The target is a CBM6 domain-containing protein from Streptomyces, possibly represented here by a single domain. CBM6 is a family of carbohydrate-binding modules.

Target sequence: MLERGLAGADFDEQSGVAIVDRTKTAGDAVAPAHGGTAELVHRFCDFGAGVREVTARVAGEGTVELSLDGGPVLATLTLDTPTDGPYAYTDLTAGLVADGVHDVRLRLRGPLRLAHVGFSG

Starting minibinder, 92 residues: QSVRDHIPSSKYLQRLFADPGGSSDESFEDDGNTGELRVYLDADDELSYSIFINGRRVEESEPVPVRSPREFLEARRAARRAFFAWRRRLRQ

Predicted structure:
Amino acid sequence: MLERGLAGADFDEQSGVAIVDRTKTAGDAVAPAHGGTAELVHRFCDFGAGVREVTARVAGEGTVELSLDGGPVLATLTLDTPTDGPYAYTDLTAGLVADGVHDVRLRLRGPLRLAHVGFSG
Amino acid sequence: QSVRDHIPSSKYLQRLFADPGGSSDESFEDDGNTGELRVYLDADDELSYSIFINGRRVEESEPVPVRSPREFLEARRAARRAFFAWRRRLRQ
Repeated sequence: MLERGLAGADFDEQSGVAIVDRTKTAGDAVAPAHGGTAELVHRFCDFGAGVREVTARVAGEGTVELSLDGGPVLATLTLDTPTDGPYAYTDLTAGLVADGVHDVRLRLRGPLRLAHVGFSG
Repeated sequence: QSVRDHIPSSKYLQRLFADPGGSSDESFEDDGNTGELRVYLDADDELSYSIFINGRRVEESEPVPVRSPREFLEARRAARRAFFAWRRRLRQ
């Protein structure tokens, strides 16, 4: 069950990812290693009876794209105005309709830190 | 059923299954400190980990059974969280 969402650093697979501090004192986040593109996979994500919204907690600037099970991009979250520093997080929200168990792929572009992805329905 | 039979192939998993001394899952070099997380999966499908800081083992887990791909991934995530807690402690 995805009640707590997905911590960015709890991925099962990755390409091009760096693990970075979420804040100066606590936690972990992920970023593209060289300011480029990174991918993460979280397997066995159980959306249960369904979700209708995805929220990404991000800092910096860039995009997060979400897809399921190797399918097409279902949600795109764009932070097009840089936040005030690498620890200045904001929440971006997009529609996402999904139920049951899926592998979640996240593609990160730009100088962006991703701390967490939540789902609600 | 064996976790080895059901986890999708990956470069990390191929190394883990091929090396009885485990696989280096994560590492860092921060301000004169080095860290390494090694993850082990034995023939009885029990997962354990060791954390090395500056070449010295500072934590060693008890083996836990991992009877499914989901259990394997959950155990690995816990190991990685323990490792990054050590990294944060060294930065203070």

The site on the target comprised the strand residues Asp12, Glu13, Gln14, Ile19, Val20, Asp21 and Asp28, and the loop residues Ala9, Asp10, Phe11, Gly27, Arg43 and Phe44. All structures and binding effects described here were computed, not measured. The starting design, which could not be placed reliably on the target, served as the first lead. Residues below belong to the binder unless identified as the target's.

## Round 1: position 6

His6→Phe, in helix 1, ranked better than the start and became the current lead. The binder now took up a defined position, with Phe6 against target Arg43 and Phe44. A nonpolar ring probably suited the target's phenyl group and the aliphatic stem of its arginine better than histidine did.

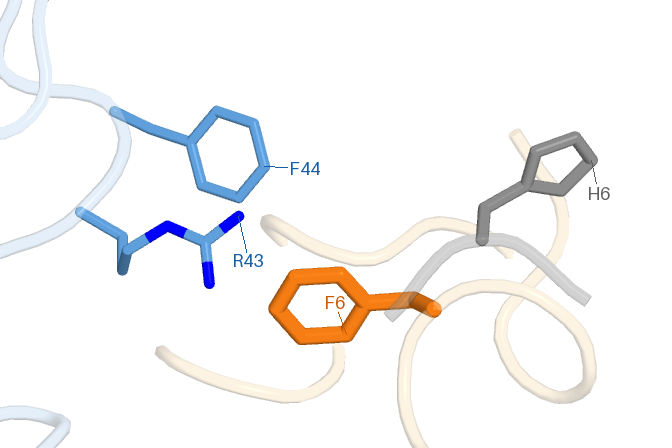
His6→Phe, with the old side chain in gray, the new one in orange, and target Arg43 and Phe44 in blue. These views use one predicted model apiece and draw its polar contacts as dashes; the text follows the consensus of the predictions, so the two can differ.

## Round 2: position 13

Leu13→Tyr, in helix 2, lowered predicted affinity and was dropped. Leucine had only grazed target Asp12, and the variant had no dependable binding mode. So slight an original contact did not explain the loss.

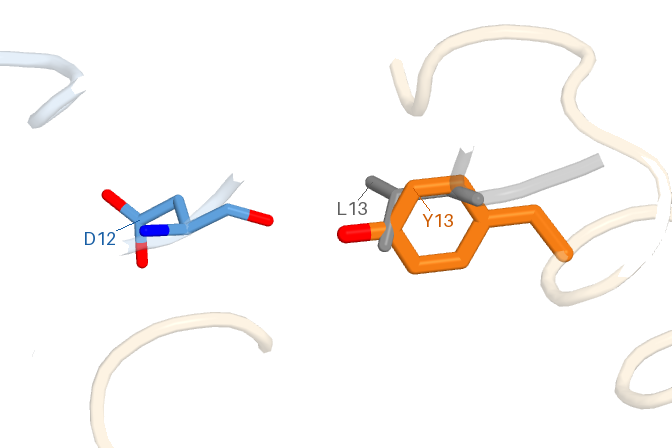
Leu13→Tyr near target Asp12, with the variant overlaid on the earlier design's pose.

## Round 3: positions 76 and 84

Arg76→Gln/Phe84→Tyr, both in helix 3, ranked far worse and was discarded. Arg76 had hydrogen-bonded to the backbone of target Asp12, and Phe84 had rested on target Ile19 and Asp28. The variant's placement was uncertain. Burying a tyrosine hydroxyl may have been costly, but neither substitution was tested alone.

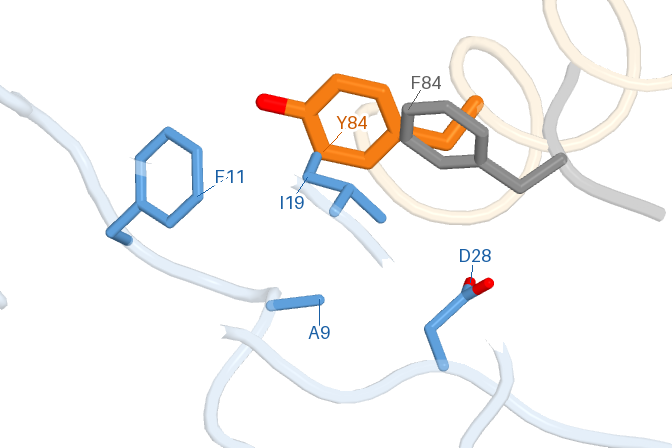
Phe84→Tyr among target Ala9, Phe11, Ile19 and Asp28.

## Round 4: position 69

With Pro69→Tyr in helix 3, the design was expected to be a weaker binder, so the current lead stood. Proline had sat against target Phe44, whereas tyrosine left the complex poorly defined. Perhaps the compact proline ring fitted where a large aromatic could not.

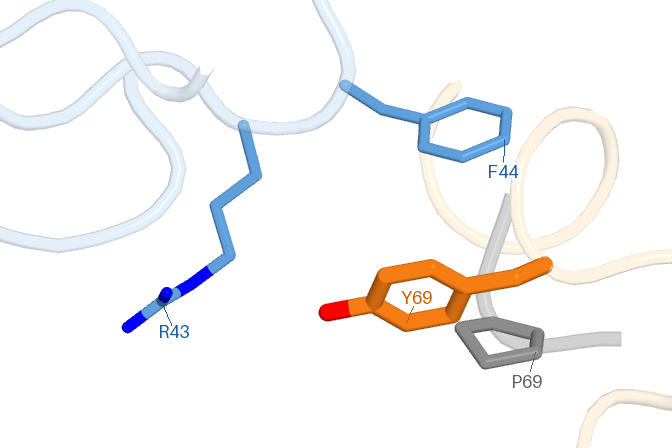
Pro69→Tyr beside target Arg43 and Phe44.

## Round 5: positions 13, 77 and 88

Leu13→Met/Arg77→Leu/Arg88→Met sharply decreased predicted affinity and was rejected. In helix 3, Arg77 had formed a salt bridge with target Asp12 and a hydrogen bond to the backbone of target Arg43, while Arg88 had paired with target Asp28. No reliable arrangement remained. Removing two positive charges facing acidic residues was a plausible cause, though the helix 2 substitution could also have contributed.

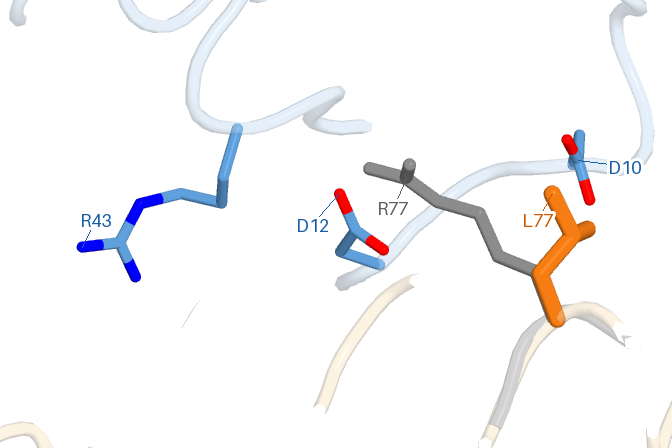
Arg77→Leu near target Asp10, Asp12 and Arg43, with the variant overlaid on the earlier design's pose.

## Round 6: positions 73 and 80

The helix 3 pair Leu73→Arg/Arg80→Gln ranked far below the current lead and was set aside. Leu73 had nestled against target Asp12, Arg43 and Phe44. Arg80 had lain on target Phe11 and hydrogen-bonded to the backbone of target Ala9. The variant could not be positioned with confidence, perhaps because it brought a positive charge near target Arg43, shortened the side chain at 80, or both.

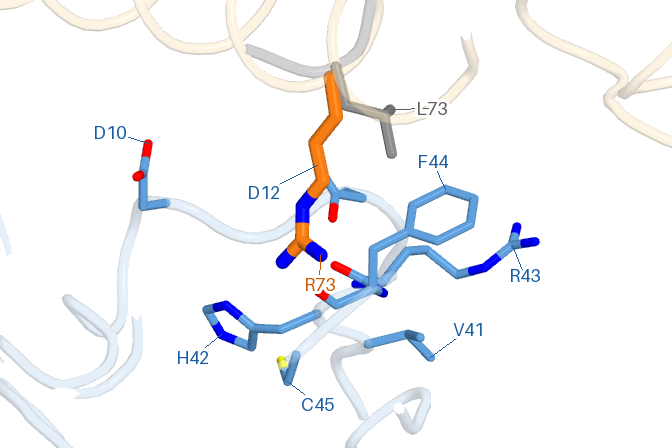
Leu73→Arg amid target residues including Asp10, Asp12, Arg43 and Phe44.

## Round 7: position 5

Asp5→Glu, in helix 1, greatly increased predicted affinity and was carried forward. Neither residue touched the target consistently. Elsewhere, Tyr12 gained packing against target Gln14, and Arg88 exchanged its salt bridge with target Asp28 for one with target Asp21, adding a hydrogen bond to the backbone of target Thr25. The effect appeared indirect, and the contacts did not show why one extra methylene mattered so much.

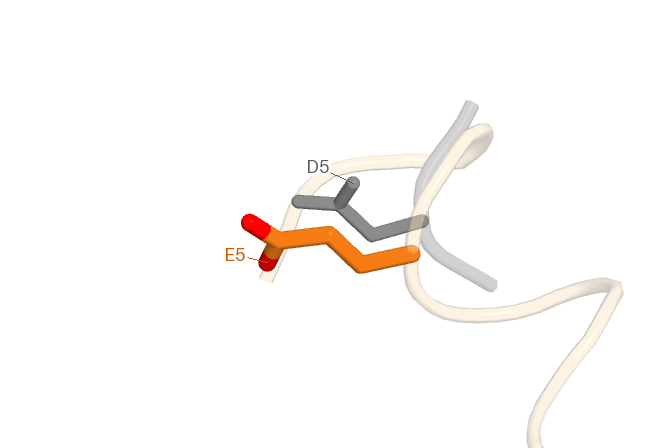
Asp5→Glu, with no target residue close enough to draw.

## Round 8: positions 1 and 8

Gln1→Met/Pro8→Arg ranked better and became the current lead. Neither the terminal loop position nor position 8 in helix 1 made lasting contact, before or after. Replacing proline may have steadied the helix, and the added positive charge may have suited the acidic site, but both ideas were conjecture.

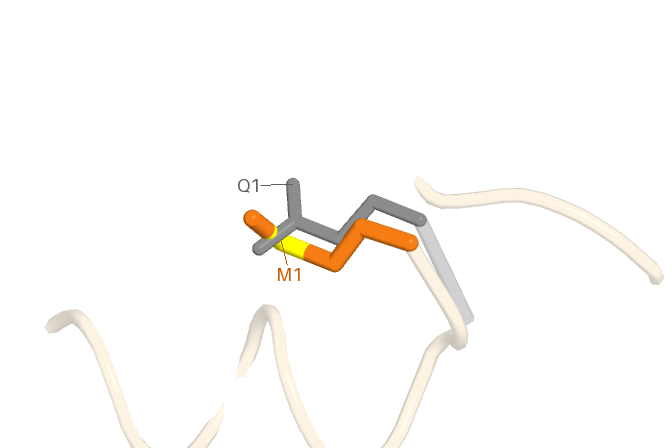
Gln1→Met, with no target residue within drawing distance.

## Round 9: position 13

Leu13→Tyr, tried on the updated lead, left predicted affinity about the same and was not kept. Where leucine had brushed target Asp12 and Glu13, tyrosine hydrogen-bonded to the backbone of the former and packed against the latter. However, Ser10 lost its hydrogen bond to target Glu13, and Tyr12 its packing with target Gln14. The gains and losses may have cancelled.

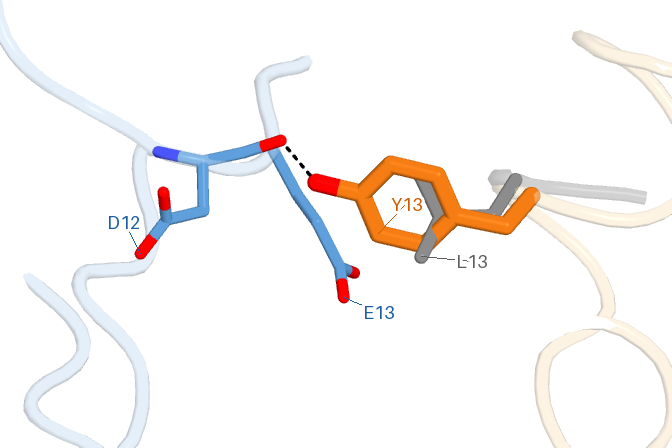
Leu13→Tyr beside target Asp12 and Glu13.

## Round 10: positions 13, 26 and 83

Leu13→Tyr/Glu26→Ile/Phe83→Leu was expected to give a stronger binder, and all three substitutions were retained. In strand 1, Glu26 had scarcely reached target Phe11, whereas Ile26 packed against target Phe11, Gln14 and Ile19. Tyr13 repeated its round 9 contacts, and position 83 in helix 3 stayed out of the interface. Among other shifts, Arg87 settled onto target Ile19 and Val20, Tyr12 traded packing on target Gln14 for a hydrogen bond to its backbone, and Arg76 released target Asp12.

Since Tyr13 alone had been neutral, covering a largely hydrophobic patch with isoleucine in place of a carboxylate was the likeliest explanation, although that substitution was not isolated.

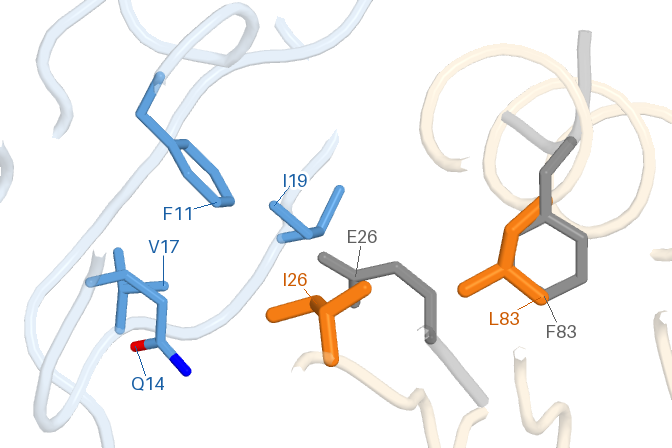
Glu26→Ile/Phe83→Leu with target Phe11, Gln14, Val17 and Ile19.

## Round 11: positions 84 and 87

Predicted affinity decreased with Phe84→Met/Arg87→Glu in helix 3, and the current lead was unchanged. Methionine kept the contact with target Ile19 but not with target Asp28. Arg87 had bridged to target Asp21 and Asp28 while packing on target Ile19 and Val20. Glu87 lost all this and put a negative charge near target Asp21. Repulsion and thinner packing probably both counted.

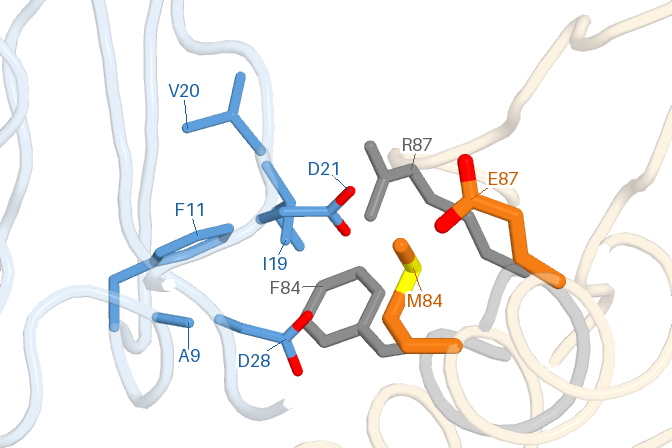
Phe84→Met/Arg87→Glu with target residues including Ile19, Val20, Asp21 and Asp28.

## Round 12: positions 13, 26 and 70

Tyr13→His/Ile26→Val/Arg70→Ser ranked far worse and went no further. His13 lacked the hydrogen bond to the backbone of target Asp12. Val26 reached target Phe11 but no longer target Gln14 or Ile19, and Ser70 in helix 3 only skimmed target Phe44, where arginine had packed. Each smaller side chain gave something up, so the loss may have been cumulative.

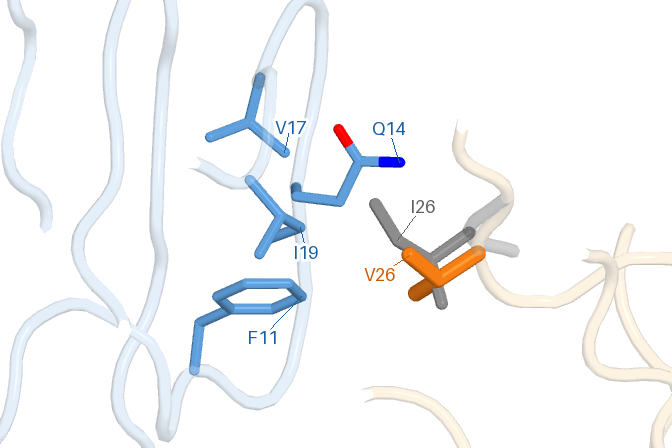
Ile26→Val facing target Phe11, Gln14, Val17 and Ile19.

## Round 13: positions 19 and 23

The loop substitutions Asp19→Ser/Ser23→Gly were expected to weaken binding and were not adopted. Neither position engaged the target steadily in either design. Tyr12 lost its hydrogen bond to the backbone of target Gln14, while Tyr13 and Arg76 gained bonds to target Glu13 and Asp12, respectively. These shifts offered no clear explanation, though glycine may have loosened the loop.

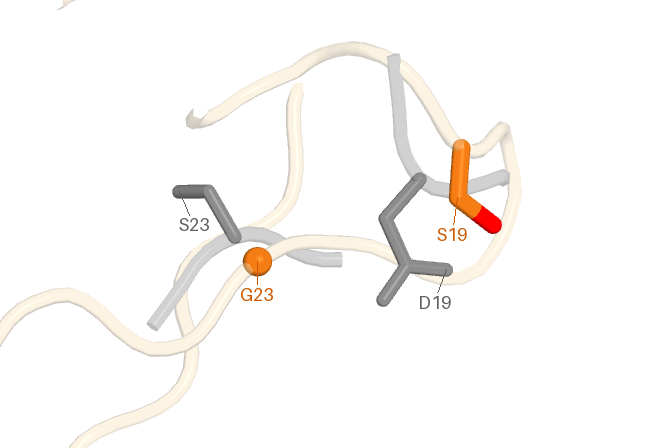
Asp19→Ser/Ser23→Gly, with no target residue near enough to appear.

## Round 14: positions 25 and 76

Asp25→Glu/Arg76→Ala raised predicted affinity and became the current lead. In strand 1, a backbone hydrogen bond from Asp25 to target Gln14 gave way to a glancing contact. Arg76 had already disengaged, and alanine made no regular contact either. The benefit may have arisen elsewhere: Ser10 regained its hydrogen bond to target Glu13, Phe84 reached target Ala9, and Tyr12 returned to packing against target Gln14.

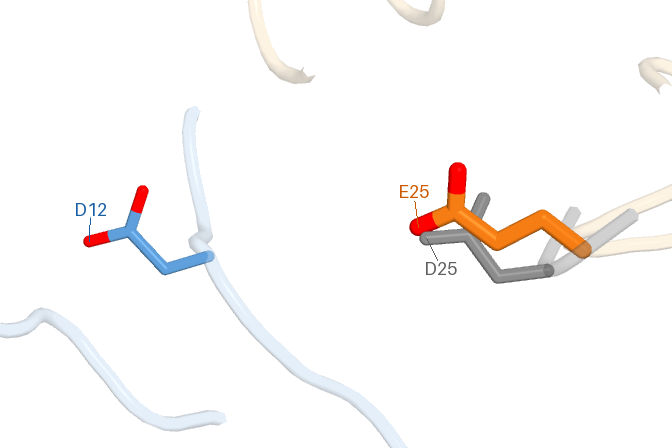
Asp25→Glu, shown with target Asp12.

## Round 15: position 12

Tyr12→His, in helix 2, ranked worse, so tyrosine stayed. Tyrosine had covered target Glu13 and Gln14. Histidine kept the first contact but swapped the second for a backbone hydrogen bond, and Phe6 came away from target Phe44. The larger ring's packing seemed worth more than that bond.

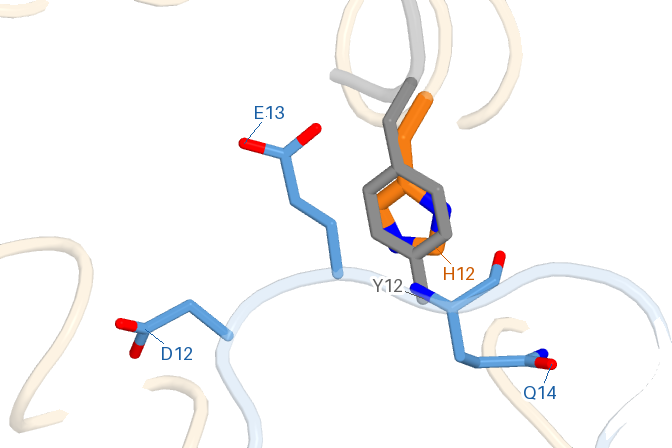
Tyr12→His alongside target Asp12, Glu13 and Gln14.

## Round 16: positions 12 and 88

Tyr12→Phe/Arg88→Val was expected to be a far weaker binder and was discarded. Tyr12 had lain across target Glu13 and Gln14, and Arg88 had touched target Gly27 while pairing with target Asp28. Without the hydroxyl and the charge, no trustworthy complex emerged, and either loss could have been responsible.

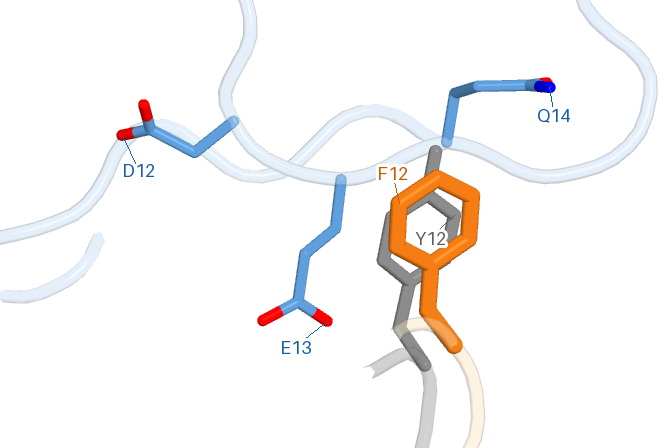
Tyr12→Phe next to target Asp12, Glu13 and Gln14.

## The resulting design

The best design was the lead from round 14, which ranked far better than the start and had a confidently predicted interface. It carried Gln1→Met/Asp5→Glu/His6→Phe/Pro8→Arg/Leu13→Tyr/Asp25→Glu/Glu26→Ile/Arg76→Ala/Phe83→Leu.

Final sequence: MSVREFIRSSKYYQRLFADPGGSSEISFEDDGNTGELRVYLDADDELSYSIFINGRRVEESEPVPVRSPREFLEAARAARRALFAWRRRLRQ

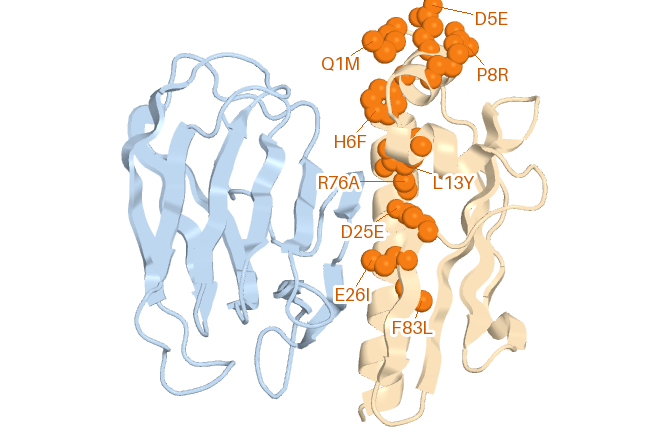
The whole final complex, with the target in pale blue, the binder in pale orange, and side chains that differ from the start as orange spheres.

## What this target wants

The predictions favored arginines along helix 3 facing the target's aspartates: Arg77 with target Asp12, Arg81 with target Asp10, and Arg87, Arg88 and Arg91 around target Asp21 and Asp28. Of these, Arg81 and Arg91 were never varied.

They also favored covering two largely nonpolar patches. Phe6, Pro69, Leu73 and the long side chain of Arg70 gathered around target Phe44, while Ile26 and Phe84 covered target Phe11 and Ile19, with Arg80 alongside. Tyrosines at 12 and 13, together with the small polar Ser10, supplied packing and hydrogen bonds along the target's strand from Asp12 to Gln14. Away from the interface, glutamate was preferred to aspartate at position 5.

The predictions disfavored tyrosine at 69 and histidine at 12. They also went against designs that removed the charge at 77 or 88, reversed it at 87, introduced one at 73, replaced Phe84, or shortened Tyr13, Ile26, Arg70 or Arg80, although those warnings all rested on combined substitutions.